Tuning a minibinder against proteasome assembly chaperone 4

Target, from Anoplura (possibly one domain of the protein): MDFNKEEIKINPSTIGVYTFTTNVAERQIKFEVLKFKDSIFVWIGEKHMRVFNDLSLSTLFPKTMEPIGTKIMGDQTNLTSSNIANKLSKKLSKPVYVSFNLVDDRLTVAVVNSKLAEEIKNNPQFF

Starting binder, 63 residues: SSELEAELEKVYAEIMEAWQSGEYENLLDLFPKYFKILMELMEDSMSPEEREALRELFAIAFQ

Here is the predicted structure of the unmutated complex.
């Protein structure tokens, strides 16, 4: 009898959940992607800290297909999550929520954007 | 507006609980609810143009 280690991923309800990590120096950055019917939510933070201090939303205007984003929660002067949401909404042609819960330095943001682009390219079914 | 601020804080706590517990279906309803309350709180501090833009964004995003 063939042993087959069946890995059962139990997703909460019907929402798709995709999790991945990357590193910036010695910090582990976690991404958690929730795929809803017509939108996605991307949480970005330190792997062991499930904080939720920031939320932005972006969608495309139907006539121009240009993204428009706004901050819903958090520091209105910090535009990082809105910028990520705009890029993702444009790339995915759907509404995107982004929660960005990291120190907002240039290297960290560059790594985050690069990892998102890589994952969308390699695993588009989760976005 | 103290009633709206209290409601916003309550919805924030619900978002926090759903996120911490992994009850992600609740987030789909809570995010638009939070946004709507926030728009109501900011209504008097926005120009008519800003209000219309946010209402259009809301309609596009949650249609």
């Amino acid at each position: 009898m063939d042993f087959n280690k069946e890995e059962i991923k139990i997703n909460p309800s019907t929402i798709g959940v995709y999790t991945f990590t990357t590193n910036v120096a010695e910090r582990q950055i976690k991404f958690e992607v929730l795929k809803f019917k017509d939108s996605i939510f991307v949480w970005i933070g330190e792997k062991h800290m499930r904080v939720f201090n920031d939320l932005s939303l972006s969608t495309l205007f139907p006539k121009t297909m240009e993204p428009i984003g706004t901050k819903i929660m958090g520091d209105q002067t910090n535009l990082t999550s809105s910028n990520i949401a705009n890029k993702l909404s444009k790339k995915l042609s759907k509404p995107v929520y982004v929660s960005f819960n990291l120190v907002d330095d240039r290297l960290t943001v560059a790594v985050v954007n690069s990892k998102l682009a890589e994952e969308i390219k390699n695993n588009p079914q989760f976005f | 507006s103290s009633e709206l601020e209290a409601e916003l804080e309550k919805v924030y706590a619900e978002i926090m609980e759903a996120w911490q517990s992994g009850e992600y279906e609740n987030l789909l309803d809570l995010f638009p609810k939070y946004f709507k309350i926030l728009m109501e709180l900011m209504e008097d501090s926005m120009s008519p143009e800003e209000r219309e833009a946010l209402r259009e964004l809301f309609a596009i995003a949650f249609q």

The site was mostly beta strand. Binder helix 1 lay against the target's Phe41, Trp43, Arg50 and Phe52, helix 2 ran from the target's Ile15 across Phe36 and Tyr97 to Ile72, and helix 3 covered its Leu57, Thr59, Phe61 and Thr70. However plausible they look, all structures and binding effects here were computed, not measured. Mutations always refer to the binder.

1. F31M and L38W. Phe31 touched the target's Phe41, Phe52, Leu55 and Tyr97, and Leu38 its Ile72. In a word, the prediction was "better", and this became the current lead. Met31 traded target Phe52 for Phe36, Trp38 added Thr70, and binder Leu27 gained Phe41 and Phe52. A flexible methionine may have eased packing among the aromatics while tryptophan covered more strand.

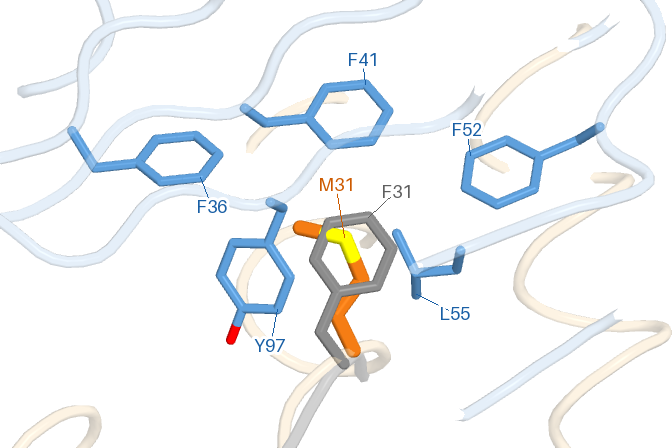
F31M, old side chain gray and new orange, with target Phe36, Phe41, Phe52, Leu55 and Tyr97 in blue. Each close-up shows one of several predicted models, with close polar atoms joined by dashes; the text follows the consensus of the predictions, so the two can differ.

2. L28H and E50R. Leu28 rested on target Phe36, while Glu50 had no lasting contact. With these introduced, predicted affinity rose, and both were carried forward. His28 kept Phe36, and Arg50 hydrogen-bonded to target Thr70. That long donor is a tempting explanation, but neither mutation was tested alone.

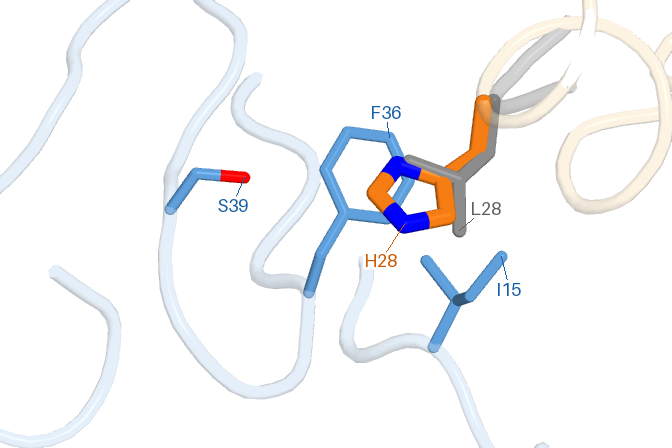
L28H beside target Ile15, Phe36 and Ser39.

3. W19Y, A53E and I60R. Trp19 sat against the target's Glu32, Phe41, Trp43, Arg50 and Phe52, Ala53 grazed its Phe61 and Ile68, and Ile60 met Thr59 and Phe61. Modelled affinity stood below the current lead's. The binder shifted, leaving Tyr19 on target Phe126, Glu53 brushing Met73 and Arg60 unengaged. Tyrosine probably could not fill the indole's place.

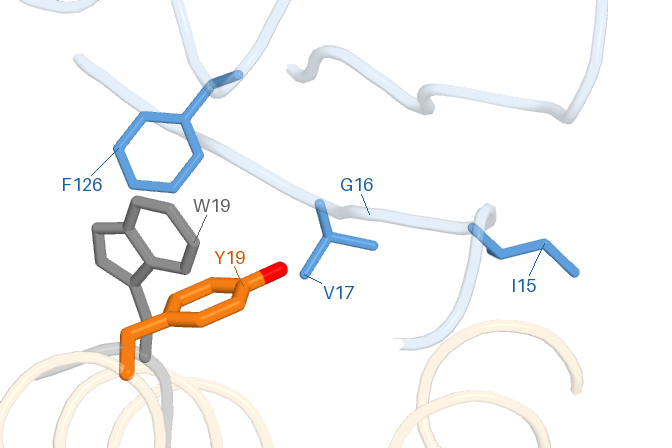
W19Y with target Ile15, Val17 and Phe126.

4. H28I and R50L. His28 touched target Phe36, and binder Arg50 bonded to target Thr70. Recognition was predicted to deteriorate sharply. The pose moved, with Ile28 still on Phe36 but Leu50 making no stable contact. Leucine cannot supply that hydrogen bond, though the starting design docked without it, so the branched isoleucine may share the blame.

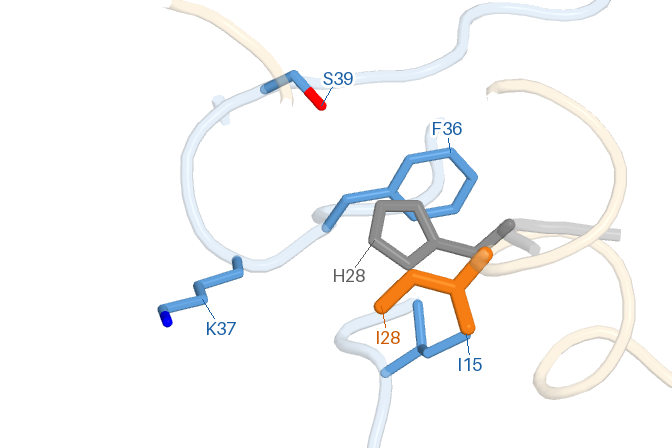
H28I near target Ile15, Phe36 and Ser39.

5. G22Q and E25Y. Gly22, in a loop, skimmed target Arg50, and Glu25 touched target Ile15. The computed verdict was roughly neutral, so the lead stayed. Gln22 leaned on Arg50, and Tyr25 kept Ile15 while bonding to the target's Ser13 backbone. Extra contacts at this rim apparently counted for little.

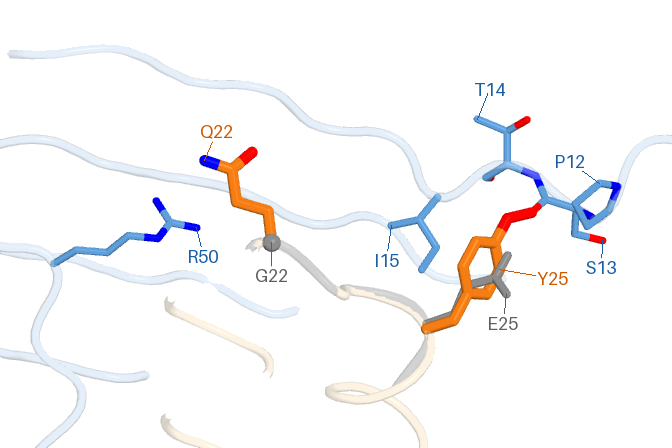
E25Y and G22Q with target Ser13, Ile15 and Arg50.

6. W19Y, F58K and I60R. Trp19 occupied the target's aromatic cluster, Phe58 had no regular partner, and Ile60 lay on target Thr59 and Phe61. Predicted affinity fell steeply. In a different pose, Tyr19 met target Phe126, Arg60 reached Phe36 and Tyr97, and Lys58 stayed unengaged. As in step 3, removing two hydrophobic contact residues likely unseated the binder.

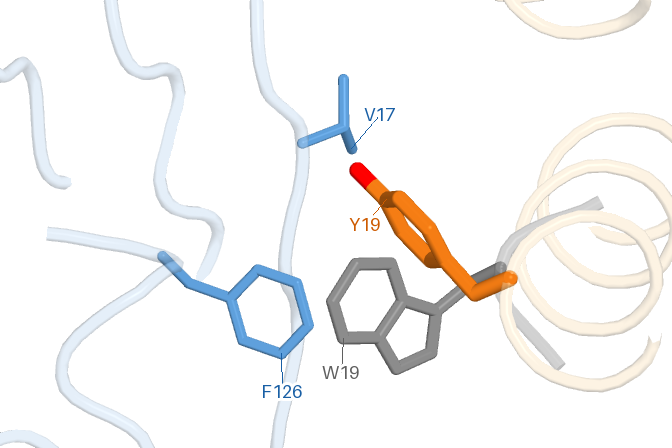
W19Y with target Val17 and Phe126.

7. M31D and R50L. Met31 nestled among target Phe36, Phe41, Leu55 and Tyr97, and binder Arg50 bonded to target Thr70. Expected affinity stood far below the lead's. No reliable docking emerged. Burying a carboxylate in that greasy patch would be costly, presumably compounding the lost hydrogen bond.

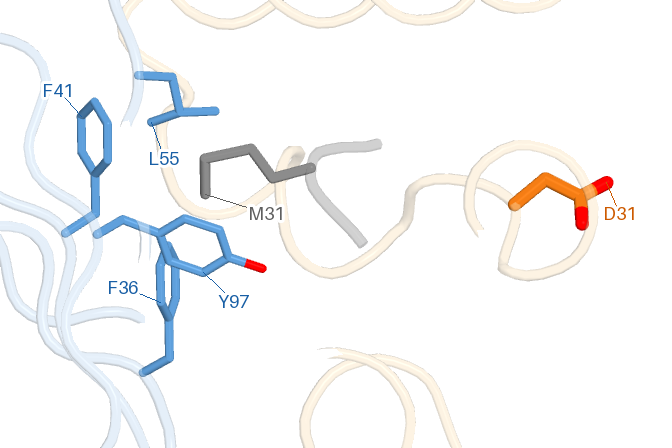
M31D, overlaid on the earlier pose, with target Phe36, Phe41, Leu55 and Tyr97.

8. F35P and L57W. Phe35 covered the target's Leu57, Thr70 and Ile72, and binder Leu57 its Thr59 and Ile68. Modelled recognition deteriorated badly. Pro35 retained only target Leu57, while Trp57 left Ile68 and spread toward Phe61 and Pro95. Proline probably both distorted helix 2 and uncovered hydrophobic surface.

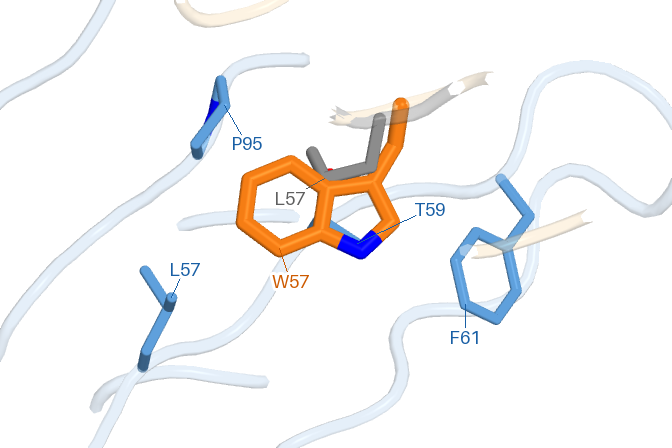
L57W with target Leu57, Thr59, Phe61 and Pro95.

9. L27N, A53S and E56K. Leu27 touched target Phe41, Ala53 lightly met Phe61 and Ile68, and Glu56 lay against Phe61. The prediction came out much worse. The binder docked differently, with Asn27 just reaching target Pro12 and neither Ser53 nor Lys56 engaged. A polar amide likely suited the aromatic surface poorly.

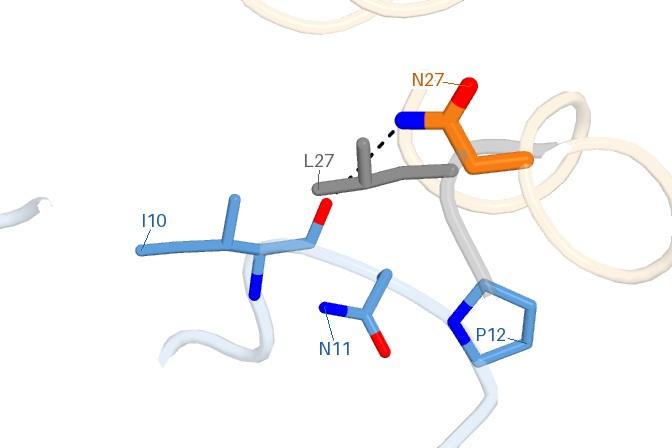
L27N near target Ile10, Asn11 and Pro12.

10. E56P, L57Y and I60V. Between them, these helix 3 residues covered target Thr59, Phe61 and Ile68. Computed affinity dropped a long way. Tyr57 touched target Thr59 and Pro95, Pro56 and Val60 held nothing, and binder Phe35 and Leu54 lost target Thr70. Proline within the helix and a bulky ring beside it could each have disturbed the fit.

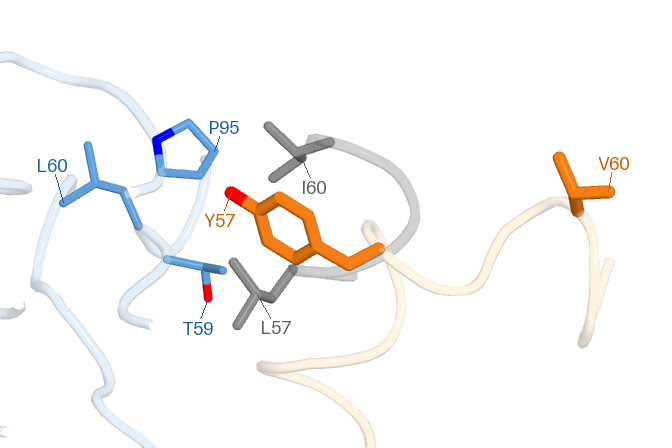
L57Y and I60V with target Thr59, Leu60 and Pro95.

11. Q20Y and M31L. Gln20 bonded to the backbone of target Arg50, and Met31 filled the patch around target Phe41. Predicted affinity stood about level with the lead, which was retained. Tyr20 lay against Arg50, and binder Trp19 gained a hydrogen bond to that residue's backbone, perhaps compensating. Leu31 kept only target Phe41 and Tyr97, but another hydrophobic side chain seemed to suffice.

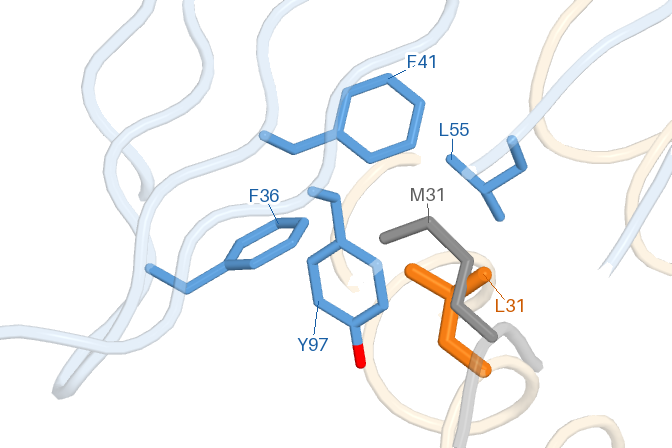
M31L with target Phe36, Phe41, Leu55 and Tyr97.

12. E56D and L57Y. Glu56 touched target Phe61, and binder Leu57 met target Thr59 and Ile68. Recognition was predicted to deteriorate. Asp56 lost contact, and although Tyr57 bonded to the target's Ile68 backbone, binder Phe35 and Leu54 came off Thr70. Leu54 lost that contact in every variant with an aromatic at 57, suggesting the rings crowded the interface.

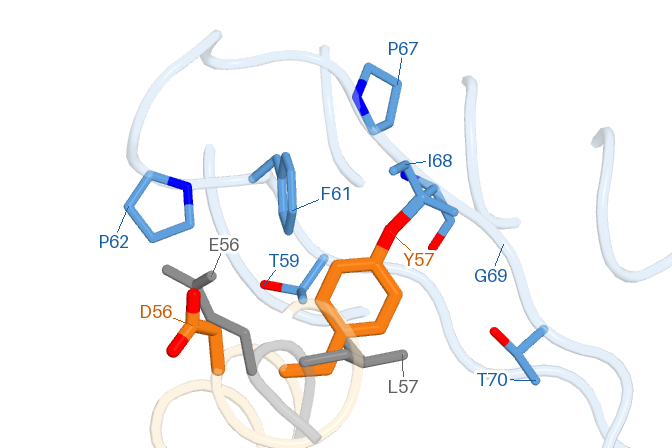
L57Y and E56D with target Thr59, Phe61, Ile68 and Thr70.

13. Y12H, E25I and Q63L. Tyr12 bonded to the target's Phe52 backbone and touched Met73, Glu25 met Ile15, and Gln63 was free. The modelled result was essentially neutral, and none was kept. His12 reproduced both interactions, Ile25 added target Pro12, and Leu63 remained free. One polar ring could apparently stand in for another.

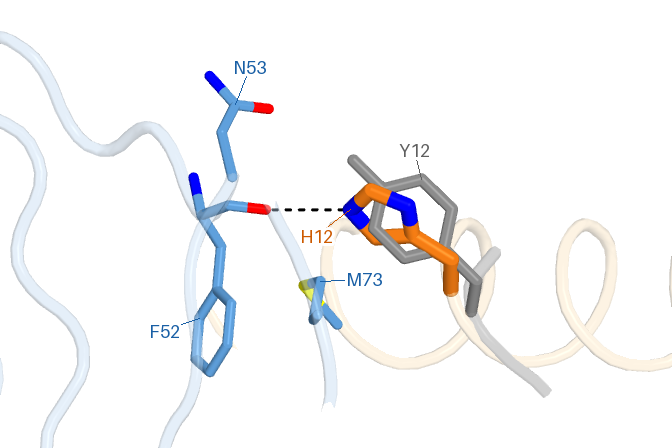
Y12H with target Phe52, Asn53 and Met73.

14. M16Q, L54M and E56A. Met16 rested on target Phe52, Leu54 on Thr70 and Glu56 on Phe61. Predicted affinity rose, making this the current lead. Gln16 bonded to the Phe52 backbone, Met54 kept Thr70, and Ala56 only grazed Phe61. Binder Trp19 also gained a hydrogen bond to the target's Arg50 backbone, and binder Leu57 reached Gly69. Satisfying loop backbone groups may have helped, though the credit cannot be divided.

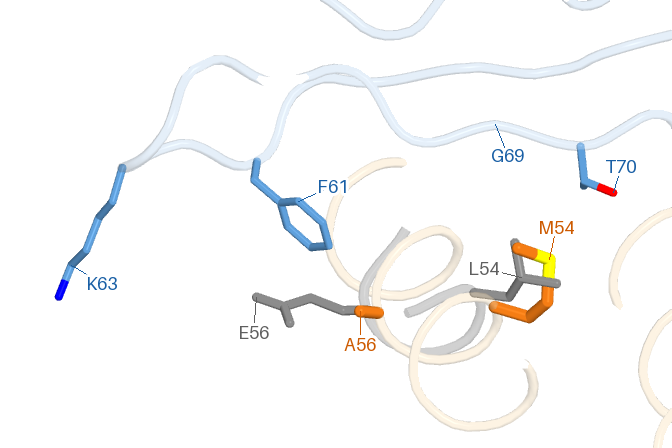
L54M and E56A with target Phe61, Gly69 and Thr70.

15. Y12K and W19Y. Tyr12 touched target Met73, while Trp19 sat in the aromatic cluster, bonded to target Arg50. Expected affinity stood far below the current lead's. The model found no trustworthy placement. Losing the indole, along with the ring at 12, plausibly left helix 1 without a grip.

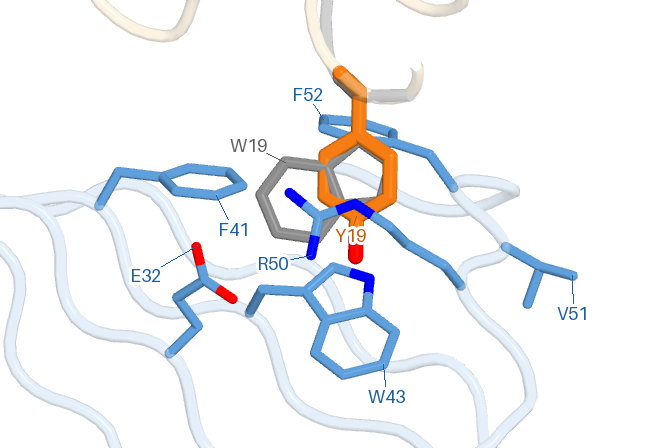
W19Y, overlaid on the earlier pose, with target Glu32, Phe41, Trp43, Arg50 and Phe52.

16. Q16I, W19Y and L27Y. Gln16 and Leu27 both engaged target Phe52, as did Trp19. Computed recognition deteriorated severely. The binder sat differently, with Ile16 unengaged, Tyr19 again on target Phe126, and Tyr27 bonded to the target's Ile15 backbone. Changing so much around Phe52 probably dismantled that anchor.

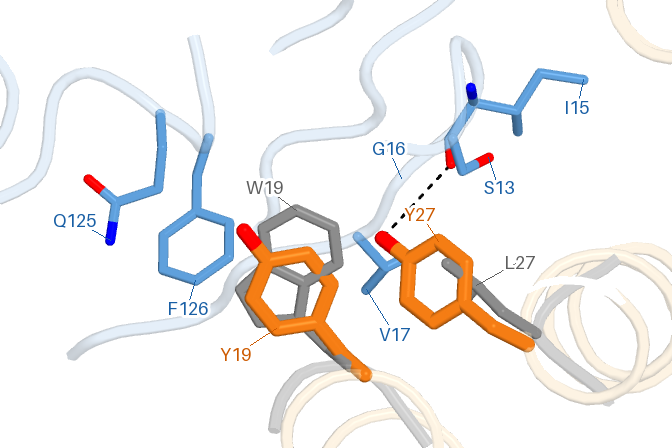
W19Y and L27Y with target Ile15, Gly16 and Phe126.

17. L27Q and A56V. Leu27 touched target Phe52, and Ala56 skimmed Phe61. The prediction was far worse. In another pose, Gln27 bonded to target Ser13 and the Ile15 backbone, and Val56 had no partner. Asparagine, tyrosine and glutamine at 27 all accompanied redocking, suggesting that this spot needed a purely nonpolar side chain.

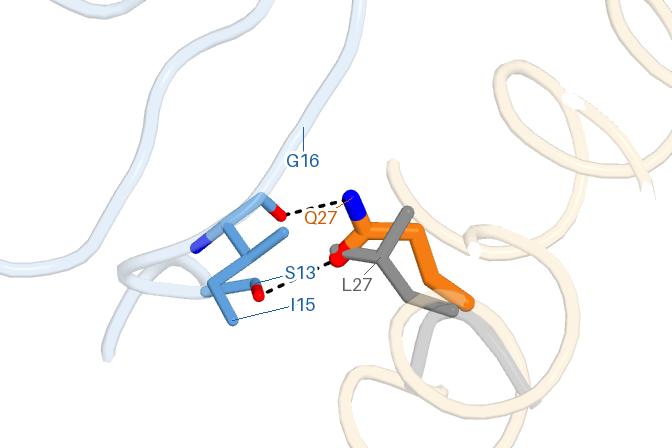
L27Q with target Ser13, Ile15 and Gly16.

The best design came from step 14 and carried M16Q, L28H, F31M, L38W, E50R, L54M and E56A. It was predicted to bind far better than the start, with a confidently modelled interface.

Final sequence: SSELEAELEKVYAEIQEAWQSGEYENLHDLMPKYFKIWMELMEDSMSPERREAMRALFAIAFQ

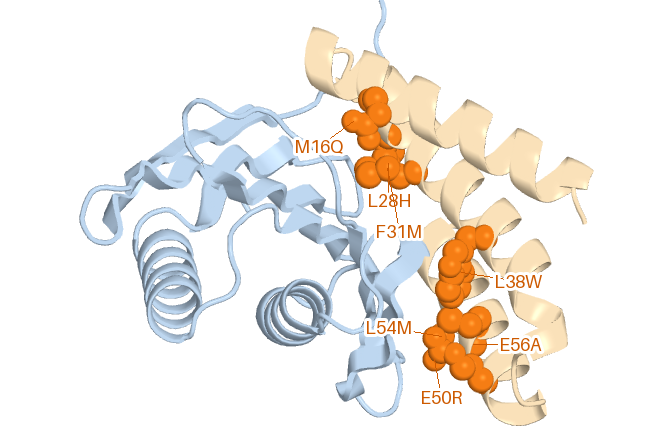
The final complex, target pale blue and binder pale orange, with side chains that differ from the start as orange spheres.

So what did this target want? The predictions favored a hydrophobic center: binder Trp19 against target Phe41, Trp43 and Phe52, leucine at 27, methionine or leucine at 31, and Phe35 and Trp38 over target Thr70 and Ile72. On helix 3 they favored aliphatic residues at 57 and 60. Around that center, they favored hydrogen bonds from binder Gln16 to the target's Phe52 backbone, Tyr24 to target Glu32 and Arg50, and binder Arg50 to target Thr70. Binder positions 20, 22, 25 and 63 looked tolerant, as did histidine at 12.

The models argued against tyrosine at 19, polar groups at 27, aspartate at 31, leucine at 50, aromatics at 57, arginine at 60 and prolines inside the helices. Each was tried only alongside other mutations, so these remain inferences.